The most distinctive feature of this site was a phenylalanine on a target helix, with greasy neighbors on either side and a second helix facing it. The target was the dihydroxyacetone kinase phosphoryl donor subunit DhaM from Macrococcus armenti, and the binder was a nanobody, a single antibody domain that reads its target mainly through three loops, CDR1, CDR2 and CDR3. Everything said here about structure and binding came from computed models; nothing was measured.

Target sequence: MEILIVSHSEDVAKGTKVLLEQMAKDVVVKTTGGINGEIGTSIDDIIEMFDSVEGEAICFYDIGSSKMNIEMALEMNDYSNIHIAHYPVLEGAFLASVESILGKNTDEIFESLAQNFKEKIK
Starting nanobody sequence: QVQLQESGGGLVQAGGSLRLSCVASGRGASLEYAVWFRQAPGKERKFVAAILSDLILYAESVKGRFTISRDNAKNTVHLQMNSLKPEDTAVYYCHSVDLSEVKDYWGKGTQVTVSS

Here is the predicted structure of the unmutated complex.
Amino acid sequence: MEILIVSHSEDVAKGTKVLLEQMAKDVVVKTTGGINGEIGTSIDDIIEMFDSVEGEAICFYDIGSSKMNIEMALEMNDYSNIHIAHYPVLEGAFLASVESILGKNTDEIFESLAQNFKEKIK
Amino acid sequence: QVQLQESGGGLVQAGGSLRLSCVASGRGASLEYAVWFRQAPGKERKFVAAILSDLILYAESVKGRFTISRDNAKNTVHLQMNSLKPEDTAVYYCHSVDLSEVKDYWGKGTQVTVSS
């Protein structure tokens, strides 16, 4: 199971990845964010990342325009294996990584996210 | 420059307790996102407990025995370790992530030795 991070800030995406990789080398974390060192997201980069996923994935995002680009990517292709989490990026991705290492599936992980966080306003 | 310093390690018999502290110092020091790891000799460093903003998580091997907490006034994170077992023997490291600087910080570690 892979963890995907879409953020307007390249620094936020990379910082979260660094933390997750300290837990275990078996956690696959992919990030996209920033445009030429500036704040932003690229739908083409999101599509490239989604196309690279093998198996199931949980995708976290930071703010509404990142969410909009994710939603556009989901309408352009069938990504039924990519589950969008409406929870805080760092904290949610860390919880998902811990539970993935423990062998939990996406349904179980989303139950834990819902128990520990309030869902973002869509 | 942010610096992390662990303390509270030592030698304890199985079933005993220890309380570790991690103090952050330096300009802009924060433990909003703090994690305890441990490393036994010759082993990879493993996750123990995390306090990430309001989220608290534990490794399964310590759940129910260890408690992580944060004192923001003192820029300190604690790890209360109860019902210690020989397999808890390790160097315990404090780790923090500064998202604004894309930077992480590690303490130098504190040794915990649990004898049977």

Residues were numbered sequentially along each chain. The phenylalanine was target Phe94, and in the starting model five binder residues met it: Val35, Phe47, Ala50, Leu52 and Leu57. Nearby, Leu55 of CDR2 reached target Glu91, Leu95, Asn116 and Phe117. CDR3 leaned on the facing helix, where Leu99 lay against Gly15 and also touched Leu90 across the groove. At the edge, binder Glu44 formed a salt bridge with target Lys25. The starting nanobody was the first working design, and each variant was compared with the working design of its moment.

The first variant was V102K. Val102, in CDR3, rested against target Asp11 and Lys14. The replacement made a poorer predicted binder, and the working design stayed as it was. The model gave no reliable placement for Lys102. One likely problem was the second positive charge brought close to Lys14, which the nearby Asp11 apparently did not offset.

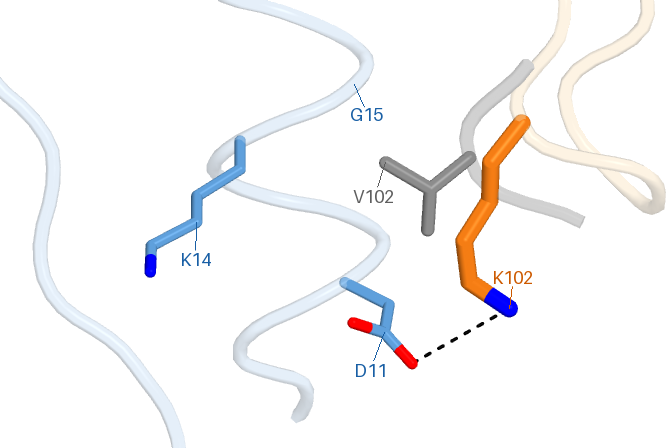
V102K, with the old side chain in gray, the new one in orange, and target residues Asp11, Lys14 and Gly15 in blue. Only one of the repeated predictions is pictured each time, with dashes for its possible hydrogen bonds; the discussion ignores those that don't recur across predictions.

Next came H95T. His95, also in CDR3, made only slight contact with target Leu19 and Gln22. The variant was predicted to diminish binding, so His95 was kept. Thr95 could not be placed with confidence; being smaller, it probably had less surface to offer those two residues.

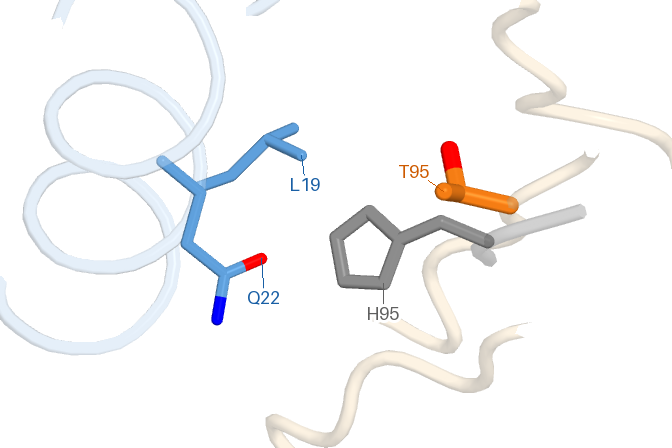
H95T beside target residues Leu19 and Gln22.

The third variant, L57M, changed CDR2. Leu57 sat against target Phe94 and Leu95. Predicted binding was far stronger, and Met57 was carried forward into the working design. Met57 kept both contacts and added Val98, while the neighboring Leu52 now also met Leu19 and Leu90. A longer, still greasy side chain probably covered more of this nonpolar surface.

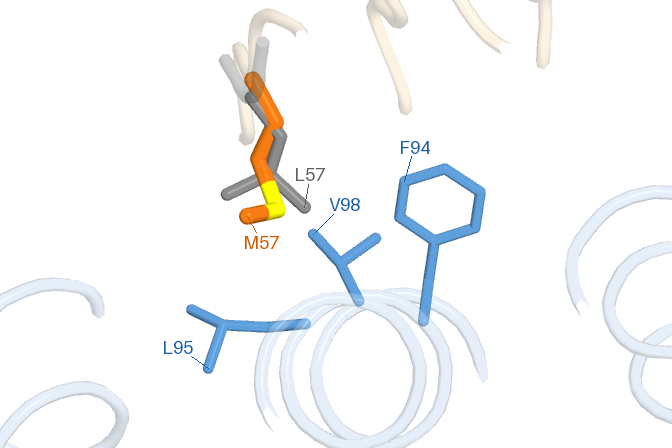
L57M beside target residues Phe94, Leu95 and Val98.

S100L followed, in CDR3. Ser100 lay at the margin, with only a glancing contact to target Asp11. The replacement was expected to reduce affinity, and Ser100 stayed. Leu100 had the same marginal contact with Asp11, so the contacts did not explain the drop.

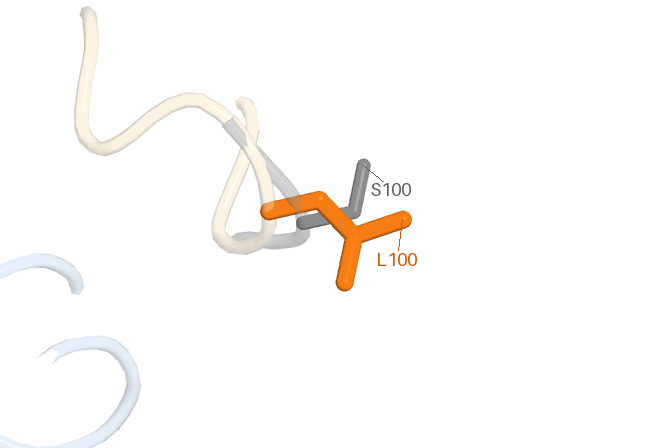
S100L, at a position with no target residue close enough to be drawn.

L99D turned to the CDR3 residue that touched target Gly15 and Leu90. It was a much poorer predicted binder and was set aside. No dependable pose emerged for Asp99, but a negative charge was probably a bad match for the nonpolar surroundings that Leu99 had filled.

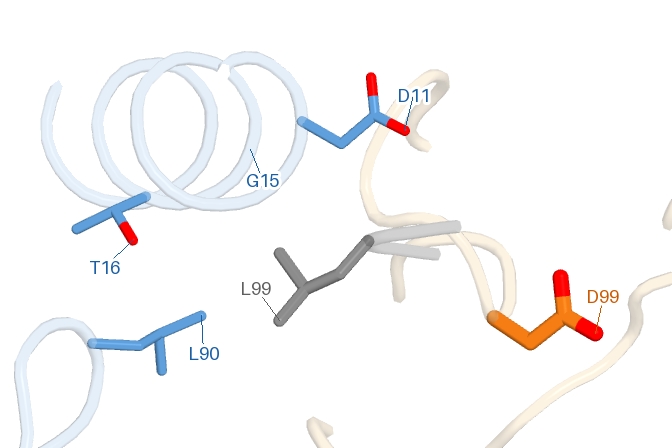
L99D, laid onto the earlier design's pose, with target residues Asp11, Gly15, Thr16 and Leu90.

L99I tested the same position with a side chain of equal size and greasiness but a different shape. Predicted binding was again far weaker, and Leu99 remained. Ile99 kept Gly15 and Leu90 and even gained Val12, yet Leu52 lost its contact with Leu90. That loss may have contributed, though it seemed small beside so large a drop.

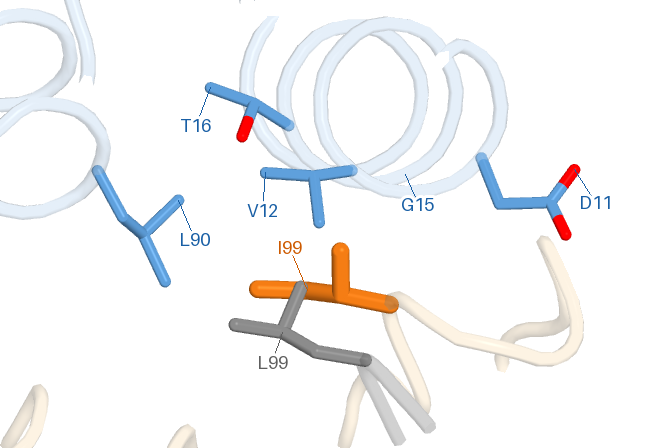
L99I beside target residues Asp11, Val12, Gly15, Thr16 and Leu90.

The next variant joined three replacements, Y33W/L52N/S100T. Tyr33, in CDR1, touched target Leu90; Leu52, in CDR2, met Leu19, Leu90 and Phe94; Ser100 grazed Asp11. Together they were predicted to diminish binding severely, and none was kept. None of the new side chains had a trustworthy position. Polar Asn52 among three nonpolar residues was a plausible weak point, but the three effects could not be separated.

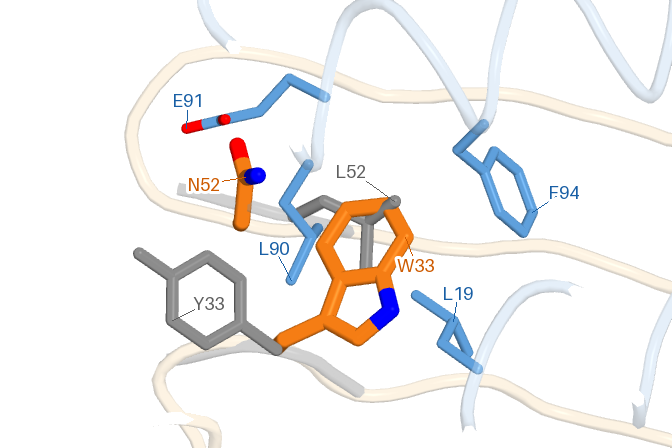
Y33W and L52N, laid onto the earlier design's pose, with target residues Leu19, Leu90, Glu91 and Phe94.

L52Y/L55R/L99D changed two CDR2 residues and one in CDR3. Leu52 and Leu99 had the contacts already described, and Leu55 covered Glu91, Leu95, Asn116 and Phe117. This was a far poorer predicted binder, and the working design did not change. The model was unsure of all three new side chains. L99D alone had already been very costly, so this result said little about Tyr52 or Arg55.

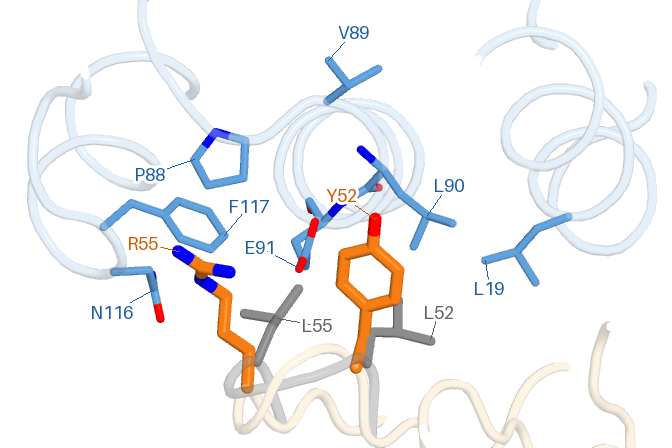
L52Y and L55R, laid onto the earlier design's pose, with target residues Leu19, Pro88, Val89, Leu90, Glu91, Asn116 and Phe117.

L52F isolated position 52, where Leu52 sat among target Leu19, Leu90 and Phe94. The variant was expected to reduce affinity greatly, and Leu52 stayed. Phe52 had no confident placement. Since phenylalanine is also greasy, its larger size was the likelier difficulty.

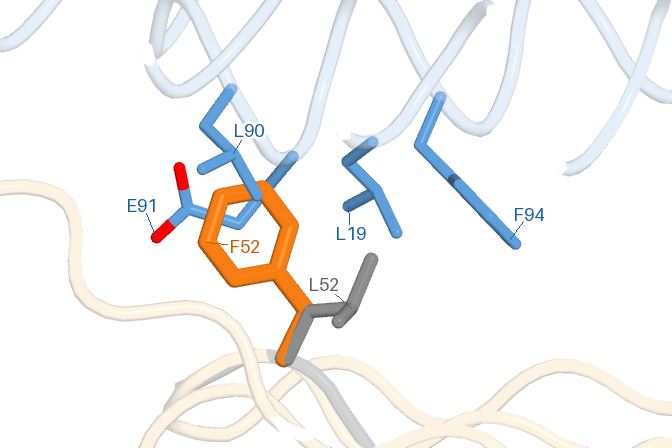
L52F, laid onto the earlier design's pose, with target residues Leu19, Leu90, Glu91 and Phe94.

L55F made the same swap three positions along, where Leu55 touched Glu91, Leu95, Asn116 and Phe117. Here predicted binding was stronger, and Phe55 joined Met57 in the working design. Phe55 met the same four target residues, so the gain probably came from the larger aromatic surface it laid over them.

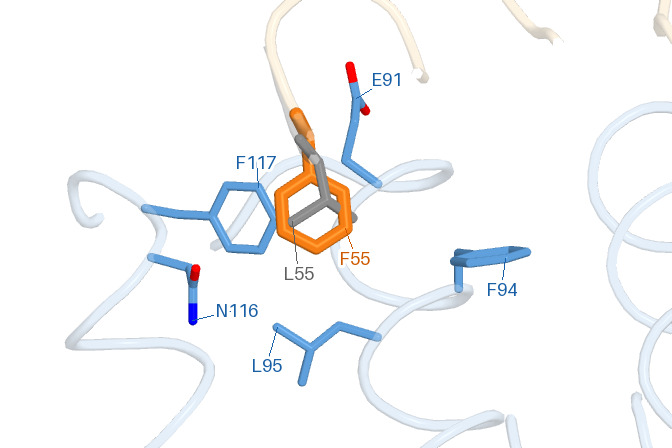
L55F beside target residues Glu91, Phe94, Leu95, Asn116 and Phe117.

L99I was then tried again, now with Phe55 in place. Leu99 still touched Gly15 and Leu90. This time predicted binding was about the same, and the working design kept Leu99. Ile99 again added Val12, and Val102 gained Gly15. The sole difference in background was Phe55, but the contacts did not show how it made the replacement tolerable.

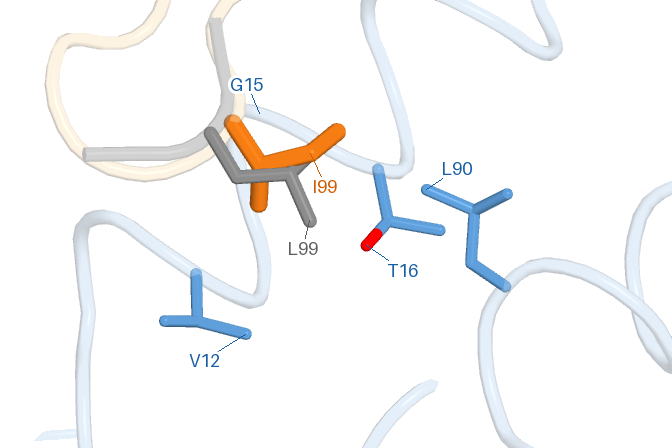
L99I, in the design carrying Phe55, beside target residues Val12, Gly15, Thr16 and Leu90.

S100T revisited the marginal CDR3 position where Ser100 skimmed Asp11. Predicted affinity was essentially unchanged, and Ser100 was retained. Thr100 had the same faint contact, as might be expected of a small, similarly polar side chain at the edge.

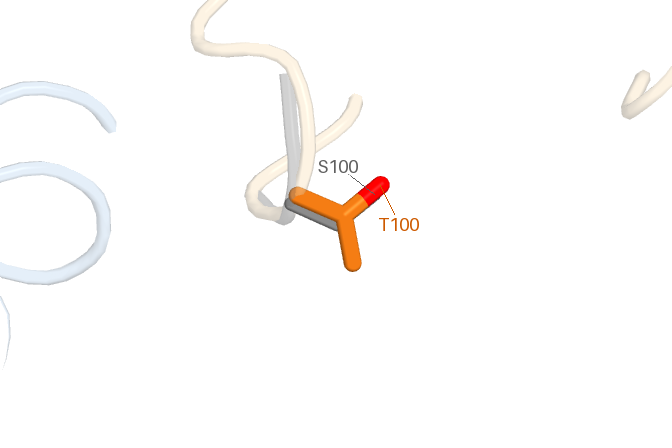
S100T, with no target residue close enough to be drawn.

Y33H/F55G/L99F altered all three loops at once. Tyr33 touched Leu90, Phe55 covered Glu91, Leu95, Asn116 and Phe117, and Leu99 met Gly15 and Leu90. The variant was a far poorer predicted binder and was dropped. No new residue was placed reliably. Glycine has no side chain to replace the surface of Phe55, which probably hurt, but the share of each replacement remained unknown.

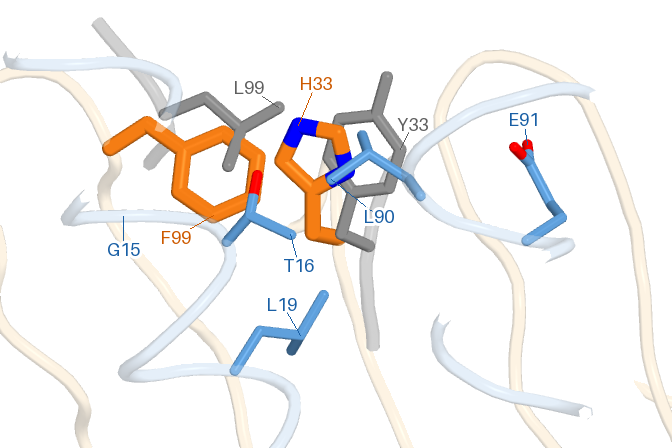
Y33H and L99F beside target residues Gly15, Thr16, Leu19, Leu90 and Glu91.

Y33H/L99I/S100L reused three replacements already seen in other settings. The old residues had their familiar contacts: Tyr33 with Leu90, Leu99 with Gly15 and Leu90, and Ser100 faintly with Asp11. The trio was predicted to boost binding, and all three entered the working design. His33 kept Leu90, Ile99 added Val12, Leu100 lightly touched Asp11 and Val12, and Val102 gained Gly15. More nonpolar contact around Val12 may have helped, but the gain belonged to the set and not to any one member.

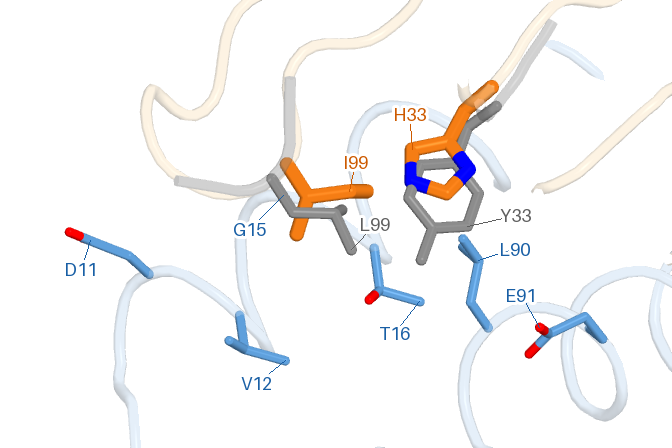
Y33H and L99I beside target residues Asp11, Val12, Gly15, Thr16, Leu90 and Glu91.

E32K reversed a charge in CDR1, at a residue with no steady contact with the target. Predicted binding held level, and Glu32 stayed. Lys32 made no steady contact either, which fits a position outside the interface.

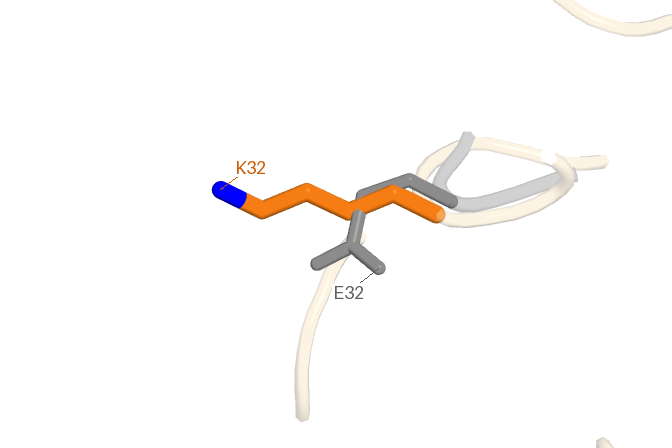
E32K, with no target residue close enough to be drawn.

I99L/V102S/D104W reworked CDR3. Ile99 touched Val12, Gly15 and Leu90; Val102 touched Asp11, Lys14 and Gly15; Asp104 lay against Val18. Predicted binding was far weaker, and the working design was unchanged. Leu99 lost Val12, while Trp104 kept Val18 and added Gly15. Ser102 hydrogen-bonded to Asp11, including its backbone, but gave up Lys14 and Gly15, and Leu52 lost Leu19. The new polar contacts evidently did not compensate, though no single replacement could be blamed.

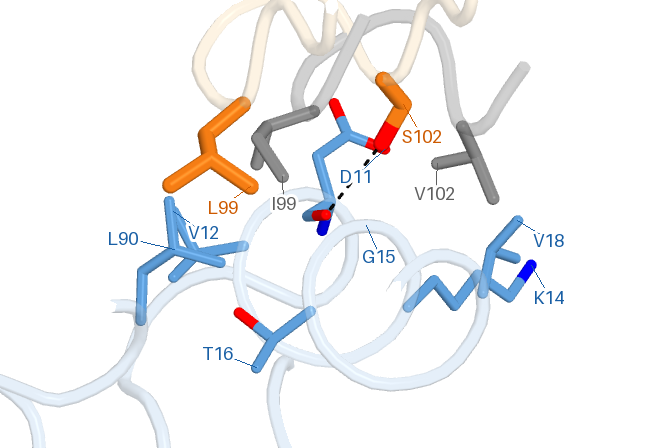
I99L and V102S beside target residues Asp11, Val12, Lys14, Gly15, Thr16, Val18 and Leu90.

The last variant was H33V/F55R/L100M. His33 touched Leu90, Phe55 covered its four residues, and Leu100 lightly met Asp11 and Val12. It was a poorer predicted binder, and nothing was carried forward. Val33 moved to Leu19, and Met100 settled against Val12. Arg55 kept Glu91 and Phe117 and its side chain hydrogen-bonded to the backbone of Asn116, but it lost Leu95. Elsewhere, the salt bridge from Glu44 to Lys25 disappeared, as did the contacts of Leu52 with Leu19 and Met57 with Val98. These scattered losses probably outweighed the gains, whichever replacement caused them.

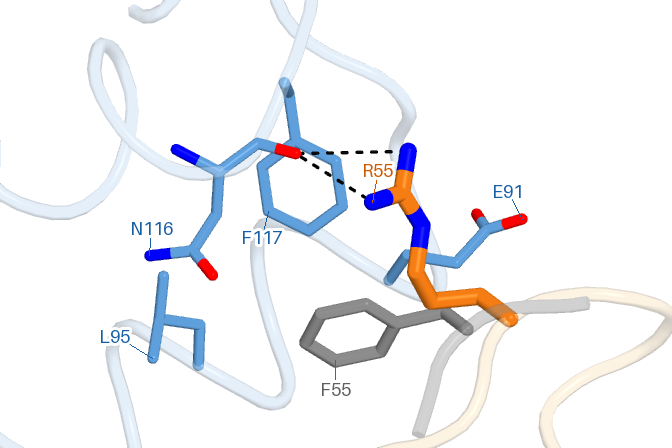
F55R beside target residues Glu91, Leu95, Asn116 and Phe117.

The best design overall was therefore the one carrying Y33H, L55F, L57M, L99I and S100L, a far better predicted binder than the starting nanobody.

Final nanobody sequence: QVQLQESGGGLVQAGGSLRLSCVASGRGASLEHAVWFRQAPGKERKFVAAILSDFIMYAESVKGRFTISRDNAKNTVHLQMNSLKPEDTAVYYCHSVDILEVKDYWGKGTQVTVSS

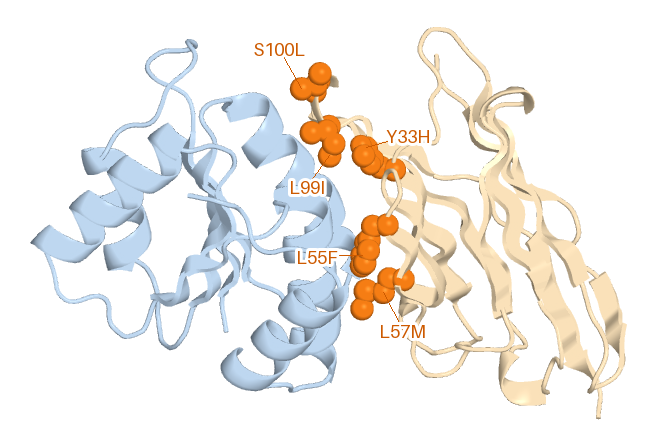
The whole final complex, with the target in pale blue, the binder in pale orange, and side chains that differ from the start as orange spheres.

What this target wanted, according to the predictions, was a close-fitting greasy surface centered on Phe94. The clearest lessons came from CDR2. Position 57 favored methionine over leucine, and position 55 favored phenylalanine over leucine; glycine and arginine at 55 appeared only in weaker combinations. Position 52 favored leucine: phenylalanine alone was very costly, and asparagine and tyrosine appeared only in combinations that fared badly.

In CDR3, position 99 needed a nonpolar side chain. Aspartate was strongly disfavored, while the choice between leucine and isoleucine depended on the rest of the design. Valine suited position 102 better than lysine, and serine there was tested only in a losing combination. Histidine was preferred to threonine at 95. Position 100 accepted serine or threonine, but leucine helped only in company, so its value stayed uncertain, as did that of histidine at 33. Position 32 appeared free to vary.

Phe47 against Met23, Phe94 and Val98, and Glu44 paired with Lys25, were sensible contacts to preserve, although neither residue was itself varied. Above all, the predictions favored avoiding charge at position 99, added bulk at position 52, and the assumption that a new hydrogen bond would repay lost nonpolar contact.